A glycine, set between two leucines where a helix gave way to a loop, was the most distinctive residue of the surface examined here. It belonged to a bacterial DUF4279 domain-containing protein, the target for a nanobody of 113 residues.

The target sequence was: MRGFLAGKEREEDTYFAYSATLRISGEIPDMDEISATLGLSPTHSHRKGEKRSANGHPYRQDMWSYTPAVERSEPLHRHIDALWLELKPHKRYLMGLKKSLNVDVFAGYRSNCDTAGIEVPHTSLEMFTELEIPFGVSIIVT

The starting nanobody was: QVQLQESGGGLVQPGGSLRLSCAASGTIISKRNMGWYRQAPGKERELVASITTKGKTAYAESVEGRFTISRDNVKNTLYLQMNSLKPEDTAMYYCRDKTTNSWGQGTQVTVSS

Predicted structure:
């Protein structure tokens, strides 16, 4: 609730964080092909069998993911738009990957504010309709 | 303090060619994923061509076969060779350092008889 500035200390305690991450997972034959085709370096990748920590369980699938470099406090639609900017010319390729791999977008919301809402303009929903993937948001309020 | 300066735009007839340049400072383009983007009036900005740190290139379908992205690592300059230009290529063209999310100011390309 951005209008709640009467208590100056409370503004410094409030945070909002958003993200949108393309995830490609499964048995990925060639991760470098994904990177080259999309013109993107992955922000995270791993192979099935690797461990996230020395005592952790091994990853169950290969993963290639990309999160656009948008300030996390920017509204969710800014993250979605930045991602679609990179992906739109490669729609056919991405749709082709879905035949053998999981392709989705993980949209994140995290805040400490229980009265906030999320607005996504209809123009920012094109990616989900064109790629035929669900629009889902992971919401964490702490 | 990344600075990207585009040049080489202008007015050209259909079927003509232009070469766009993007002089970079505050970044080393051979160590960055770089791209050319364009925005026509009333339209969303779109990716035209990209080049990875390993030199792999990718193109939008609308320009594949006609446009070539390249770079000169000595001059720290990114290029877009644009051949067989069409009226629908008319747009403001932008250079971007995709790693730092830095944009140039743009250069206008107008394809008109």
């Amino acid at each position: 609730m951005r209008g709640f500035l009467a208590g100056k200390e409370r503004e410094e305690d409030t945070y909002f964080a958003y993200s949108a991450t393309l995830r490609i997972s499964g048995e990925i034959p060639d991760m470098d092909e994904i990177s080259a085709t999309l013109g993107l370096s992955p922000t995270h990748s791993h192979r099935k069998g690797e461990k996230r920590s020395a005592n952790g369980h091994p990853y169950r699938q290969d993963m290639w993911s990309y999160t656009p470099a948008v300030e996390r406090s920017e509204p969710l639609h800014r993250h979605i738009d930045a991602l679609w900017l990179e992906l739109k010319p490669h729609k056919r390729y991405l749709m082709g990957l879905k035949k053998s791999l999981n392709v989705d977008v993980f949209a994140g919301y995290r805040s400490n504010c229980d009265t906030a809402g999320i607005e996504v303009p209809h123009t920012s929903l094109e990616m989900f309709t064109e790629l035929e993937i669900p629009f889902g948001v992971s919401i964490i309020v702490t | 303090q990344v600075q990207l300066q585009e040049s080489g735009g202008g007015l050209v007839q259909p079927g003509g060619s232009l070469r766009l340049s993007c002089a970079a400072s505050g970044t080393i383009i051979s160590k960055r994923n770089m791209g050319w983007y364009r925005q026509a009036p009333g339209k969303e900005r779109e990716l035209v061509a990209s080049i990875t740190t390993k030199g792999k290139t990718a193109y939008a379908e609308s320009v594949e076969g006609r446009f070539t992205i390249s770079r000169d690592n000595v001059k720290n300059t990114l290029y877009l060779q644009m051949n067989s230009l069409k009226p629908e290529d008319t747009a403001m063209y932008y250079c971007r350092d995709k790693t730092t999310n830095s944009w140039g100011q743009g250069t206008q390309v107008t394809v008109s008889s």

All structures were modeled, so every effect on binding should be read as a prediction and not a measurement. Residues were numbered sequentially along each chain, without an antibody numbering scheme. A script chose substitutions in the nanobody's complementarity-determining regions (CDRs), and each variant was compared with the parent sequence, the best design up to that point. The starting nanobody could not be placed reliably on the target, so its residues had no assignable contacts.

The first variant changed serine 50 to leucine in CDR2, with arginine 96 to glutamine, lysine 98 to arginine and asparagine 101 to valine in CDR3. It was predicted to impair binding, and its placement remained uncertain.

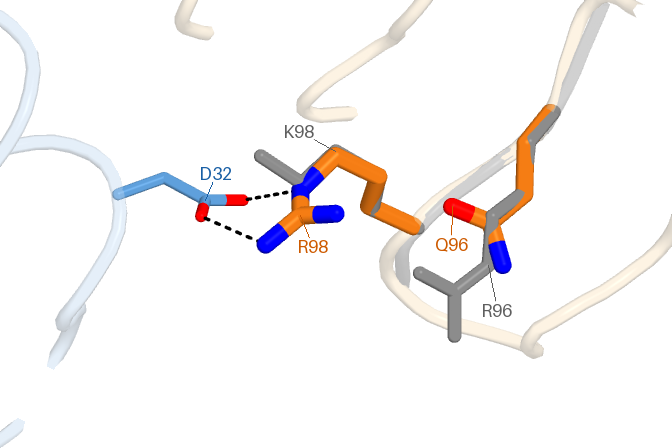
Lysine 98 to arginine and arginine 96 to glutamine near target Asp32, with the parent overlaid on the variant's pose (old side chains gray, new orange, target residues blue). Dashes in these pictures mark polar contacts in a single prediction; the text follows the consensus of the predictions, so the two can differ.

The second variant combined threonine 52 to tyrosine, alanine 58 to glutamate and asparagine 101 to phenylalanine. It came out behind in the prediction. Aromatic rings often supply packing surface, but no defined interface accompanied them here.

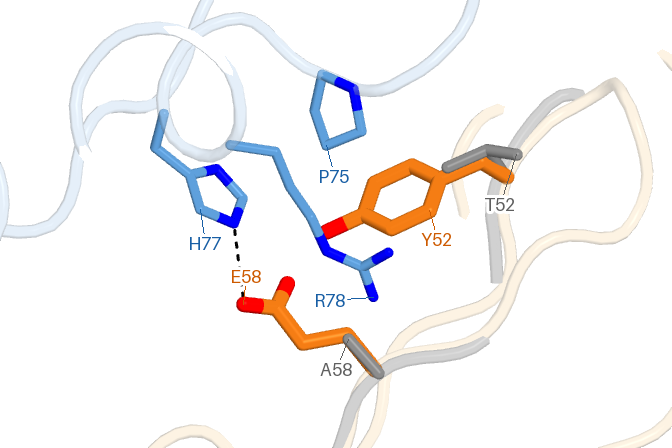
Threonine 52 to tyrosine and alanine 58 to glutamate near target Pro75, His77 and Arg78, parent overlaid.

Next came asparagine 33 to glycine in CDR1, with threonine 57 to proline, alanine 58 to glutamine and arginine 96 to threonine. The set was predicted to destabilize the complex. Glycine and proline both alter backbone flexibility, although neither could be singled out.

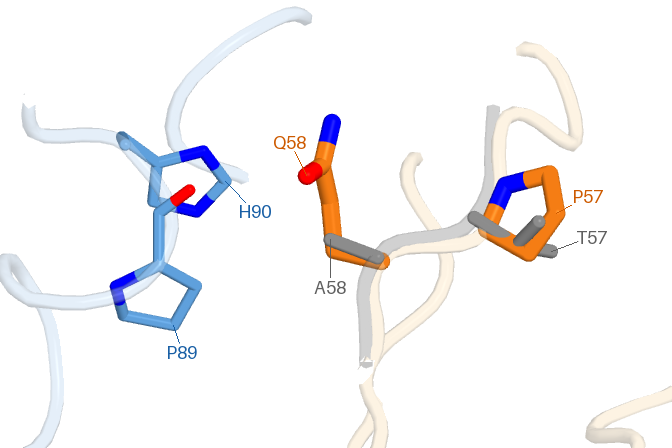
Alanine 58 to glutamine and threonine 57 to proline near target Pro89 and His90, parent overlaid.

Asparagine 33 to serine, threonine 57 to histidine and lysine 98 to arginine kept all three positions polar. This variant was predicted to impair binding, with no dependable pose to suggest why.

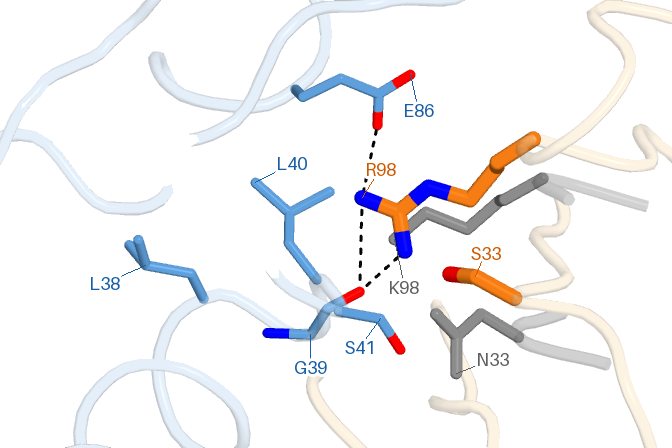
Lysine 98 to arginine and asparagine 33 to serine beside target Leu38 through Ser41 and Glu86.

The fifth variant carried alanine 58 to tyrosine, lysine 98 to tyrosine and asparagine 101 to methionine. In the prediction it fell behind the parent sequence, and the added hydrophobic surface found no clear partner.

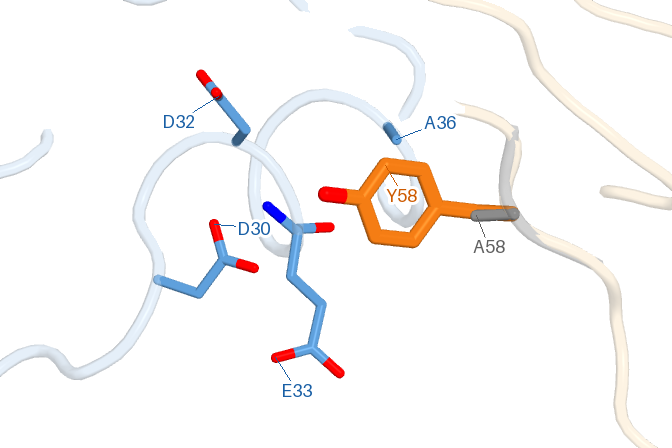
Alanine 58 to tyrosine near target Asp30, Asp32, Glu33 and Ala36, parent overlaid.

Charge was redistributed by serine 50 to aspartate, arginine 96 to tyrosine and asparagine 101 to lysine. A less stable complex was predicted, again without a settled orientation.

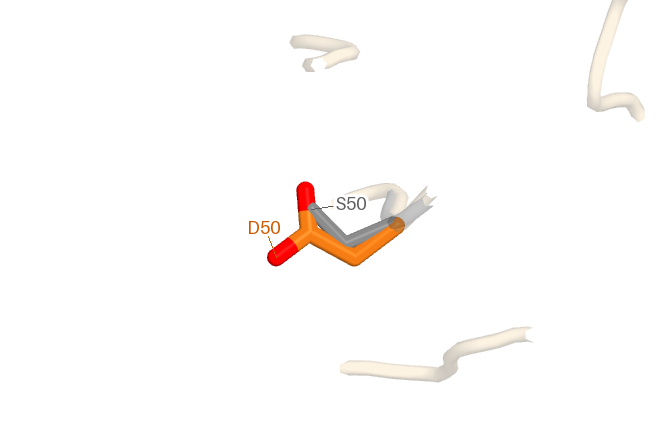
Serine 50 to aspartate, parent overlaid, with no target residue near enough to draw.

The seventh variant introduced larger side chains through asparagine 33 to arginine, lysine 56 to tyrosine, arginine 96 to tryptophan and asparagine 101 to lysine. These were predicted to impair binding and yielded no trustworthy contacts.

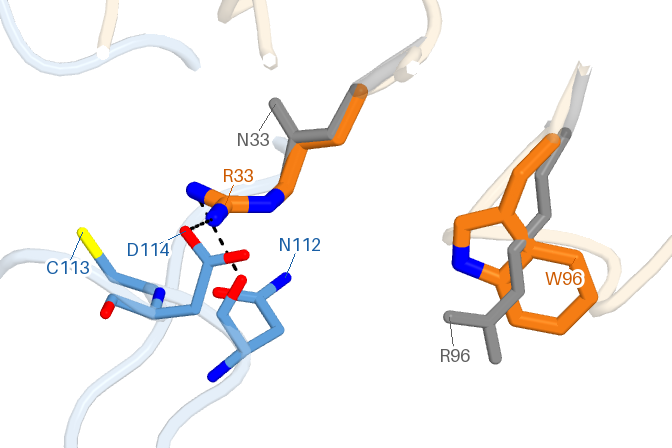
Asparagine 33 to arginine and arginine 96 to tryptophan near target Asn112, Cys113 and Asp114, parent overlaid.

Asparagine 33 to glutamine was then combined with alanine 58 to histidine and arginine 96 to methionine. The variant came out behind in the prediction. Every replacement of binder Arg96 had so far fared poorly, but always alongside other substitutions, leaving its own contribution unknown.

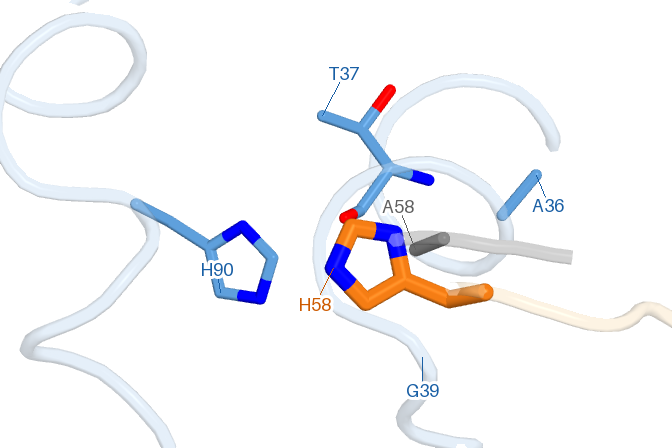
Alanine 58 to histidine beside target Ala36, Thr37, Gly39 and His90.

In the ninth variant, lysine 31 to leucine, lysine 54 to aspartate and lysine 56 to tyrosine stripped positive charge from CDR1 and CDR2. They were predicted to destabilize the complex, whose geometry stayed unresolved.

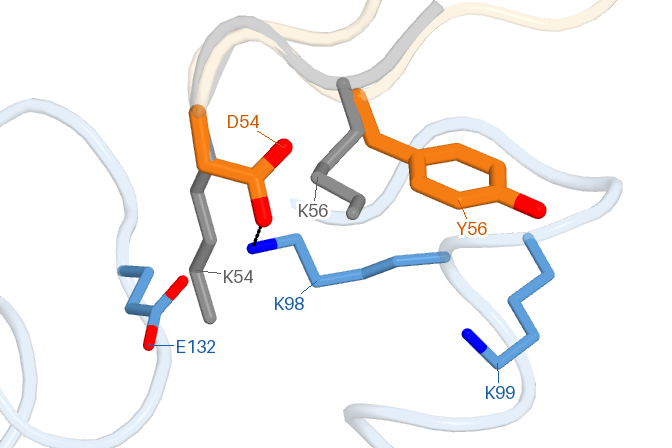
Lysine 56 to tyrosine and lysine 54 to aspartate near target Lys98, Lys99 and Glu132, parent overlaid.

Lysine 54 to valine was tested alone. Predicted binding was essentially unchanged, and the parent sequence was kept. This charge apparently mattered little while the nanobody lacked a defined pose.

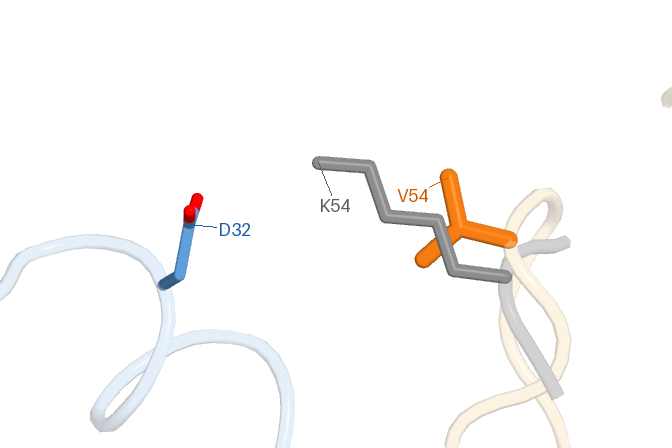
Lysine 54 to valine beside target Asp32.

Lysine 31 to leucine was also tested alone, and was predicted to impair binding. No contacts explained this, although the position may have preferred a charged, well-solvated side chain to a hydrophobic one.

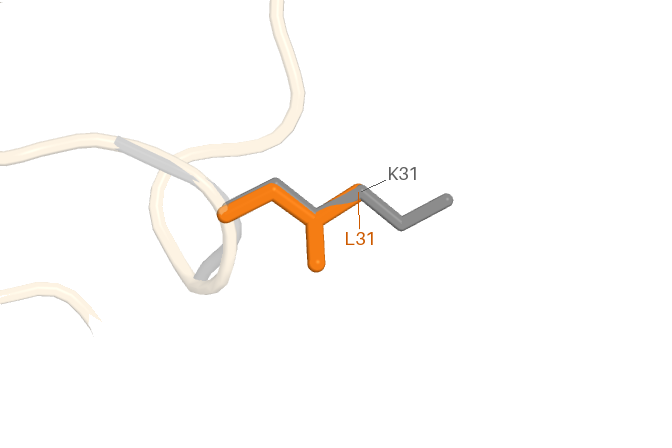
Lysine 31 to leucine, with no target residue near enough to draw.

The twelfth variant joined asparagine 33 to glutamine with threonine 52 to valine, tyrosine 59 to phenylalanine and asparagine 101 to leucine. The prediction placed it behind. The latter three substitutions removed hydrogen-bonding groups, but the model was too uncertain to show whether that mattered.

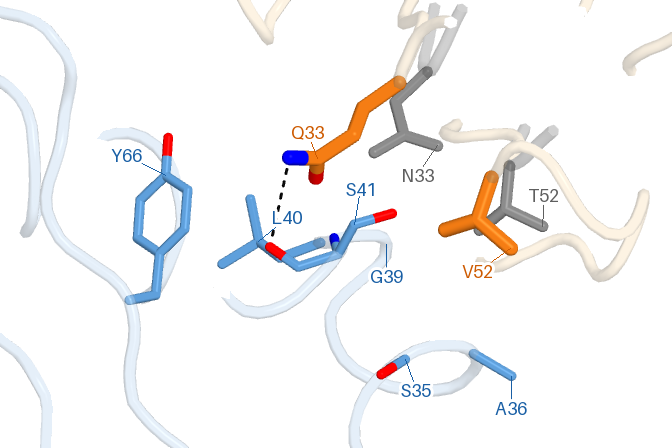
Asparagine 33 to glutamine and threonine 52 to valine near target Gly39, Leu40, Ser41 and Tyr66.

Threonine 53 to serine, lysine 54 to arginine and threonine 100 to arginine followed. They were predicted to destabilize the complex and gave no reliable placement, so the starting nanobody remained the parent sequence.

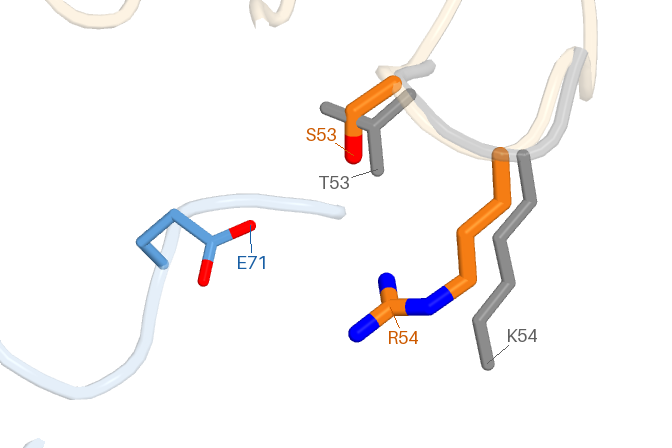
Lysine 54 to arginine and threonine 53 to serine near target Glu71, parent overlaid.

The fourteenth variant carried only asparagine 33 to tyrosine. It was predicted to improve binding and became the parent sequence. The nanobody now adopted a defined pose, with Tyr33 lying against the target loop at Gly39, Leu40 and Ser41. Glycine leaves the neighboring backbone accessible, and a flat ring plausibly found a resting surface there. Glycine, serine, arginine and glutamine had been tried at binder position 33 only in combinations, so they could not be compared directly with tyrosine.

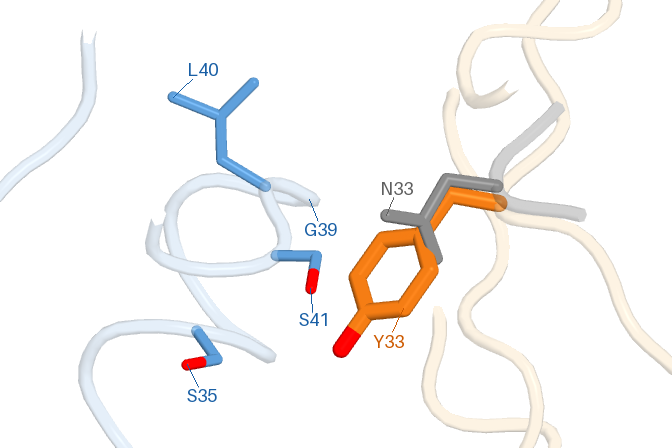
Asparagine 33 to tyrosine beside target Ser35, Gly39, Leu40 and Ser41.

On this background came lysine 56 to tyrosine, threonine 57 to arginine, alanine 58 to asparagine and arginine 96 to glycine. In the parent sequence, Lys56 rested on target Ala36, Thr57 grazed the same residue, Ala58 lay against target Thr37, and Arg96 formed a salt bridge with target Glu86. The variant was predicted to impair binding severely and was discarded. The defined pose disappeared. Loss of the salt bridge or crowding against the target helix could have been responsible, but these effects were not separable.

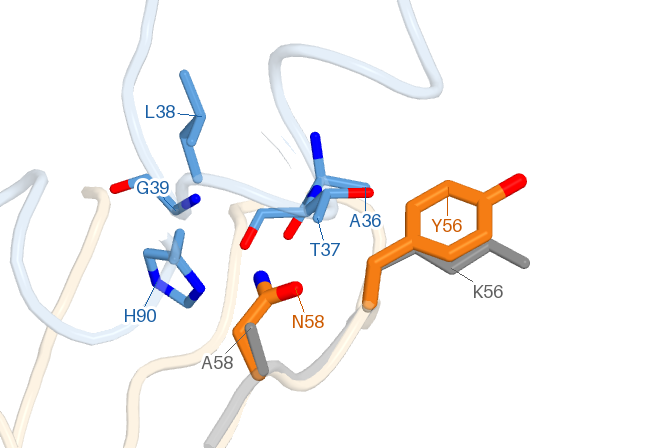
Alanine 58 to asparagine and lysine 56 to tyrosine near target Ala36 through Gly39 and His90, with the variant overlaid on the parent's pose.

The sixteenth variant combined arginine 32 to asparagine, tyrosine 33 to asparagine and lysine 56 to tyrosine. Beforehand, binder Arg32 had no persistent partner, Tyr33 covered the target's glycine loop, and Lys56 touched target Ala36. The variant came out far ahead in the prediction, and all three substitutions were carried forward. Tyr56 lay along target Asp32, Ser35 and Ala36 and formed a hydrogen bond with that aspartate. The restored Asn33 hydrogen-bonded to target Ser41, while binder Asn32 made no lasting contact. Elsewhere, binder Leu47 settled against target Glu86, and binder Ser50 and Thr52 against target Gly39.

Tyrosine seemed suited to the helix, since its ring could cover small side chains while its hydroxyl could reach a carboxylate. The smaller residue at position 33 may also have let CDR2 approach the loop. However, Tyr56 had appeared in three unsuccessful combinations, so any benefit depended on context, and an indirect contribution from Asn32 could not be excluded.

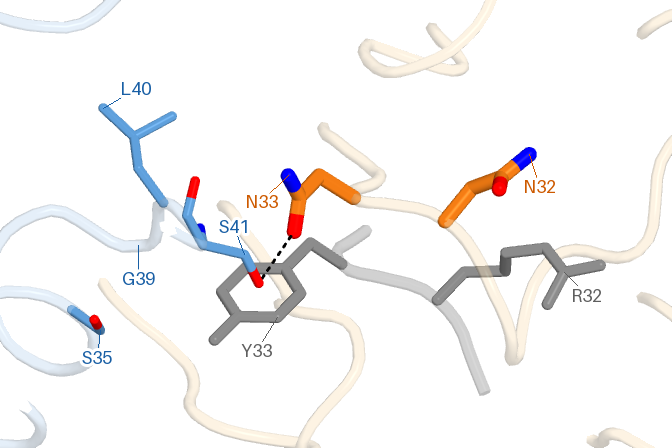
Tyrosine 33 to asparagine and arginine 32 to asparagine near target Ser35, Gly39, Leu40 and Ser41.

The next substitutions were lysine 31 to arginine, threonine 52 to serine, tyrosine 59 to arginine and arginine 96 to lysine. Lys31 had no regular contact, Thr52 sat against target Gly39 and Leu40, Tyr59 brushed target His90, and Arg96 was paired with target Glu86. The set was predicted to stabilize the complex and was adopted into the parent sequence. Ser52 formed a backbone-to-backbone hydrogen bond with target Gly39 and lay against Leu40 and Ser41, while the backbone of binder Thr53 gained a hydrogen bond to Ser41. Binder Asn33 traded a hydrogen bond to Ser41 for packing against Leu40 and Ser41, and binder Lys98 lost one to the Gly39 backbone.

None of Arg31, Arg59 and Lys96 engaged the target consistently, so the predicted gain came despite a lost salt bridge. Removing the threonine methyl group may have allowed the two backbones to fit more closely, although no variant isolated that substitution.

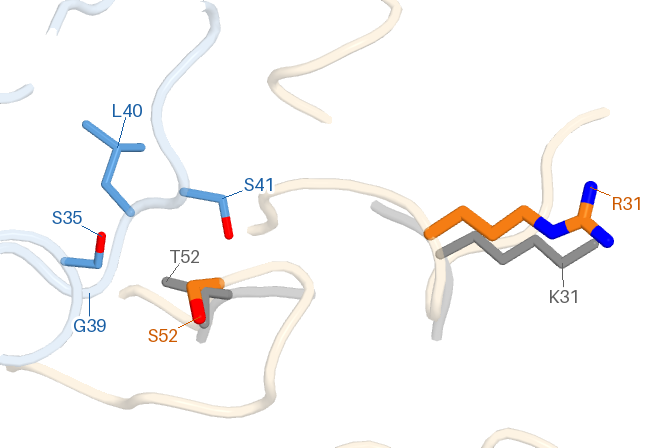
Threonine 52 to serine and lysine 31 to arginine, shown with target Ser35, Gly39, Leu40 and Ser41.

The eighteenth variant introduced asparagine 33 to tyrosine, serine 52 to threonine, threonine 53 to proline and lysine 98 to methionine. Asn33, Ser52 and Thr53 had all been hydrogen-bonded to the target's glycine loop, and Lys98 had lain against target Leu40 while forming a salt bridge with Glu86. The prediction put this variant far behind, and it was not kept. The nanobody shifted to a different pose, in which Tyr33 met target Ser35, Ser41 and Pro42, and Thr52 hydrogen-bonded to target Asp32 and touched Ala36. Met98 rested on target Gly39, and Pro53 had no stable partner.

Proline lacks both a backbone amide hydrogen and a hydroxyl, and methionine cannot form a salt bridge, so the polar network was probably disrupted at several points. Tyr33 had helped on its own earlier and could not be blamed on this evidence.

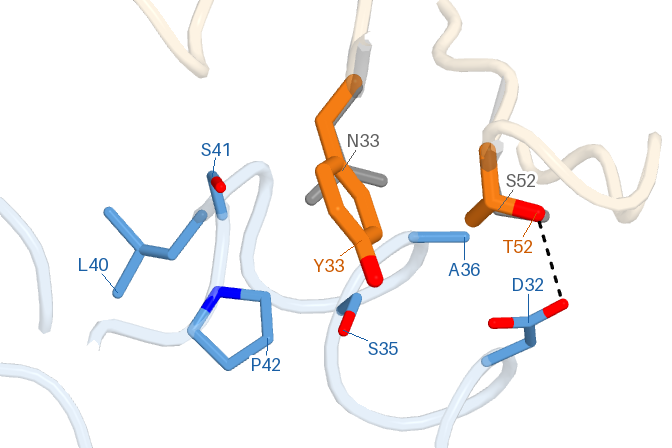
Asparagine 33 to tyrosine and serine 52 to threonine near target Asp32, Ser35, Ala36 and Leu40 through Pro42, parent overlaid.

The best design overall was therefore the seventeenth variant, which came out far ahead of the starting nanobody in the prediction and had a confidently modeled interface. It differed from the start by Arg31, Asn32, Ser52, Tyr56, Arg59 and Lys96.

Its sequence was: QVQLQESGGGLVQPGGSLRLSCAASGTIISRNNMGWYRQAPGKERELVASISTKGYTARAESVEGRFTISRDNVKNTLYLQMNSLKPEDTAMYYCKDKTTNSWGQGTQVTVSS

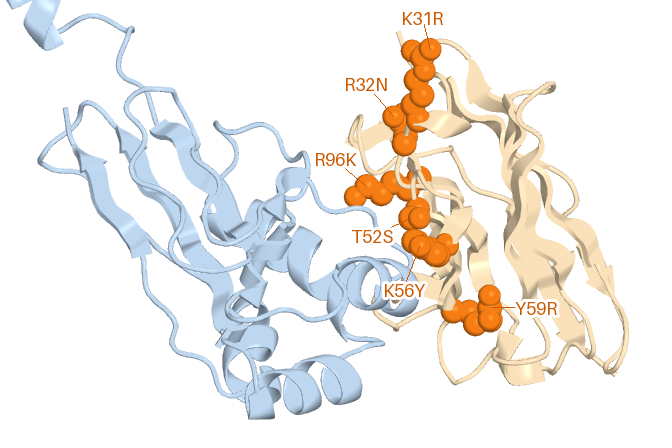
The whole final complex, with the target pale blue, the binder pale orange and the side chains that differed from the start as orange spheres.

Taken together, the predictions favored a binder that met the target's Leu38 to Ser41 segment with small polar residues. Asn33, Ser50, Ser52 and Thr53 supplied close packing and hydrogen bonds, several of them to the target backbone. Along the adjoining helix, the favored design placed an aromatic hydrogen-bond donor, Tyr56, and a positive charge, Lys54, at target Asp32, with the small Ala58 against Leu38. Target Glu86 was met by the charge of binder Lys98 and by framework Tyr37 and Leu47. Framework Trp103 covered target Leu85, and binder Asn101 hydrogen-bonded to the backbone of target Ala69. Most of these roles rested on modeled contacts and were not tested by single substitutions.

The predictions disfavored leucine at binder position 31, the combined replacement of positions 56 to 58 and 96, and a combination that put bulkier residues and proline against the glycine loop while removing the charge at position 98. Framework Glu44 remained near target Glu126, an untested and possibly unfavorable pairing of like charges. Above all, they favored keeping side chains compact and polar opposite the glycine loop, with aromatic and positively charged residues on either side.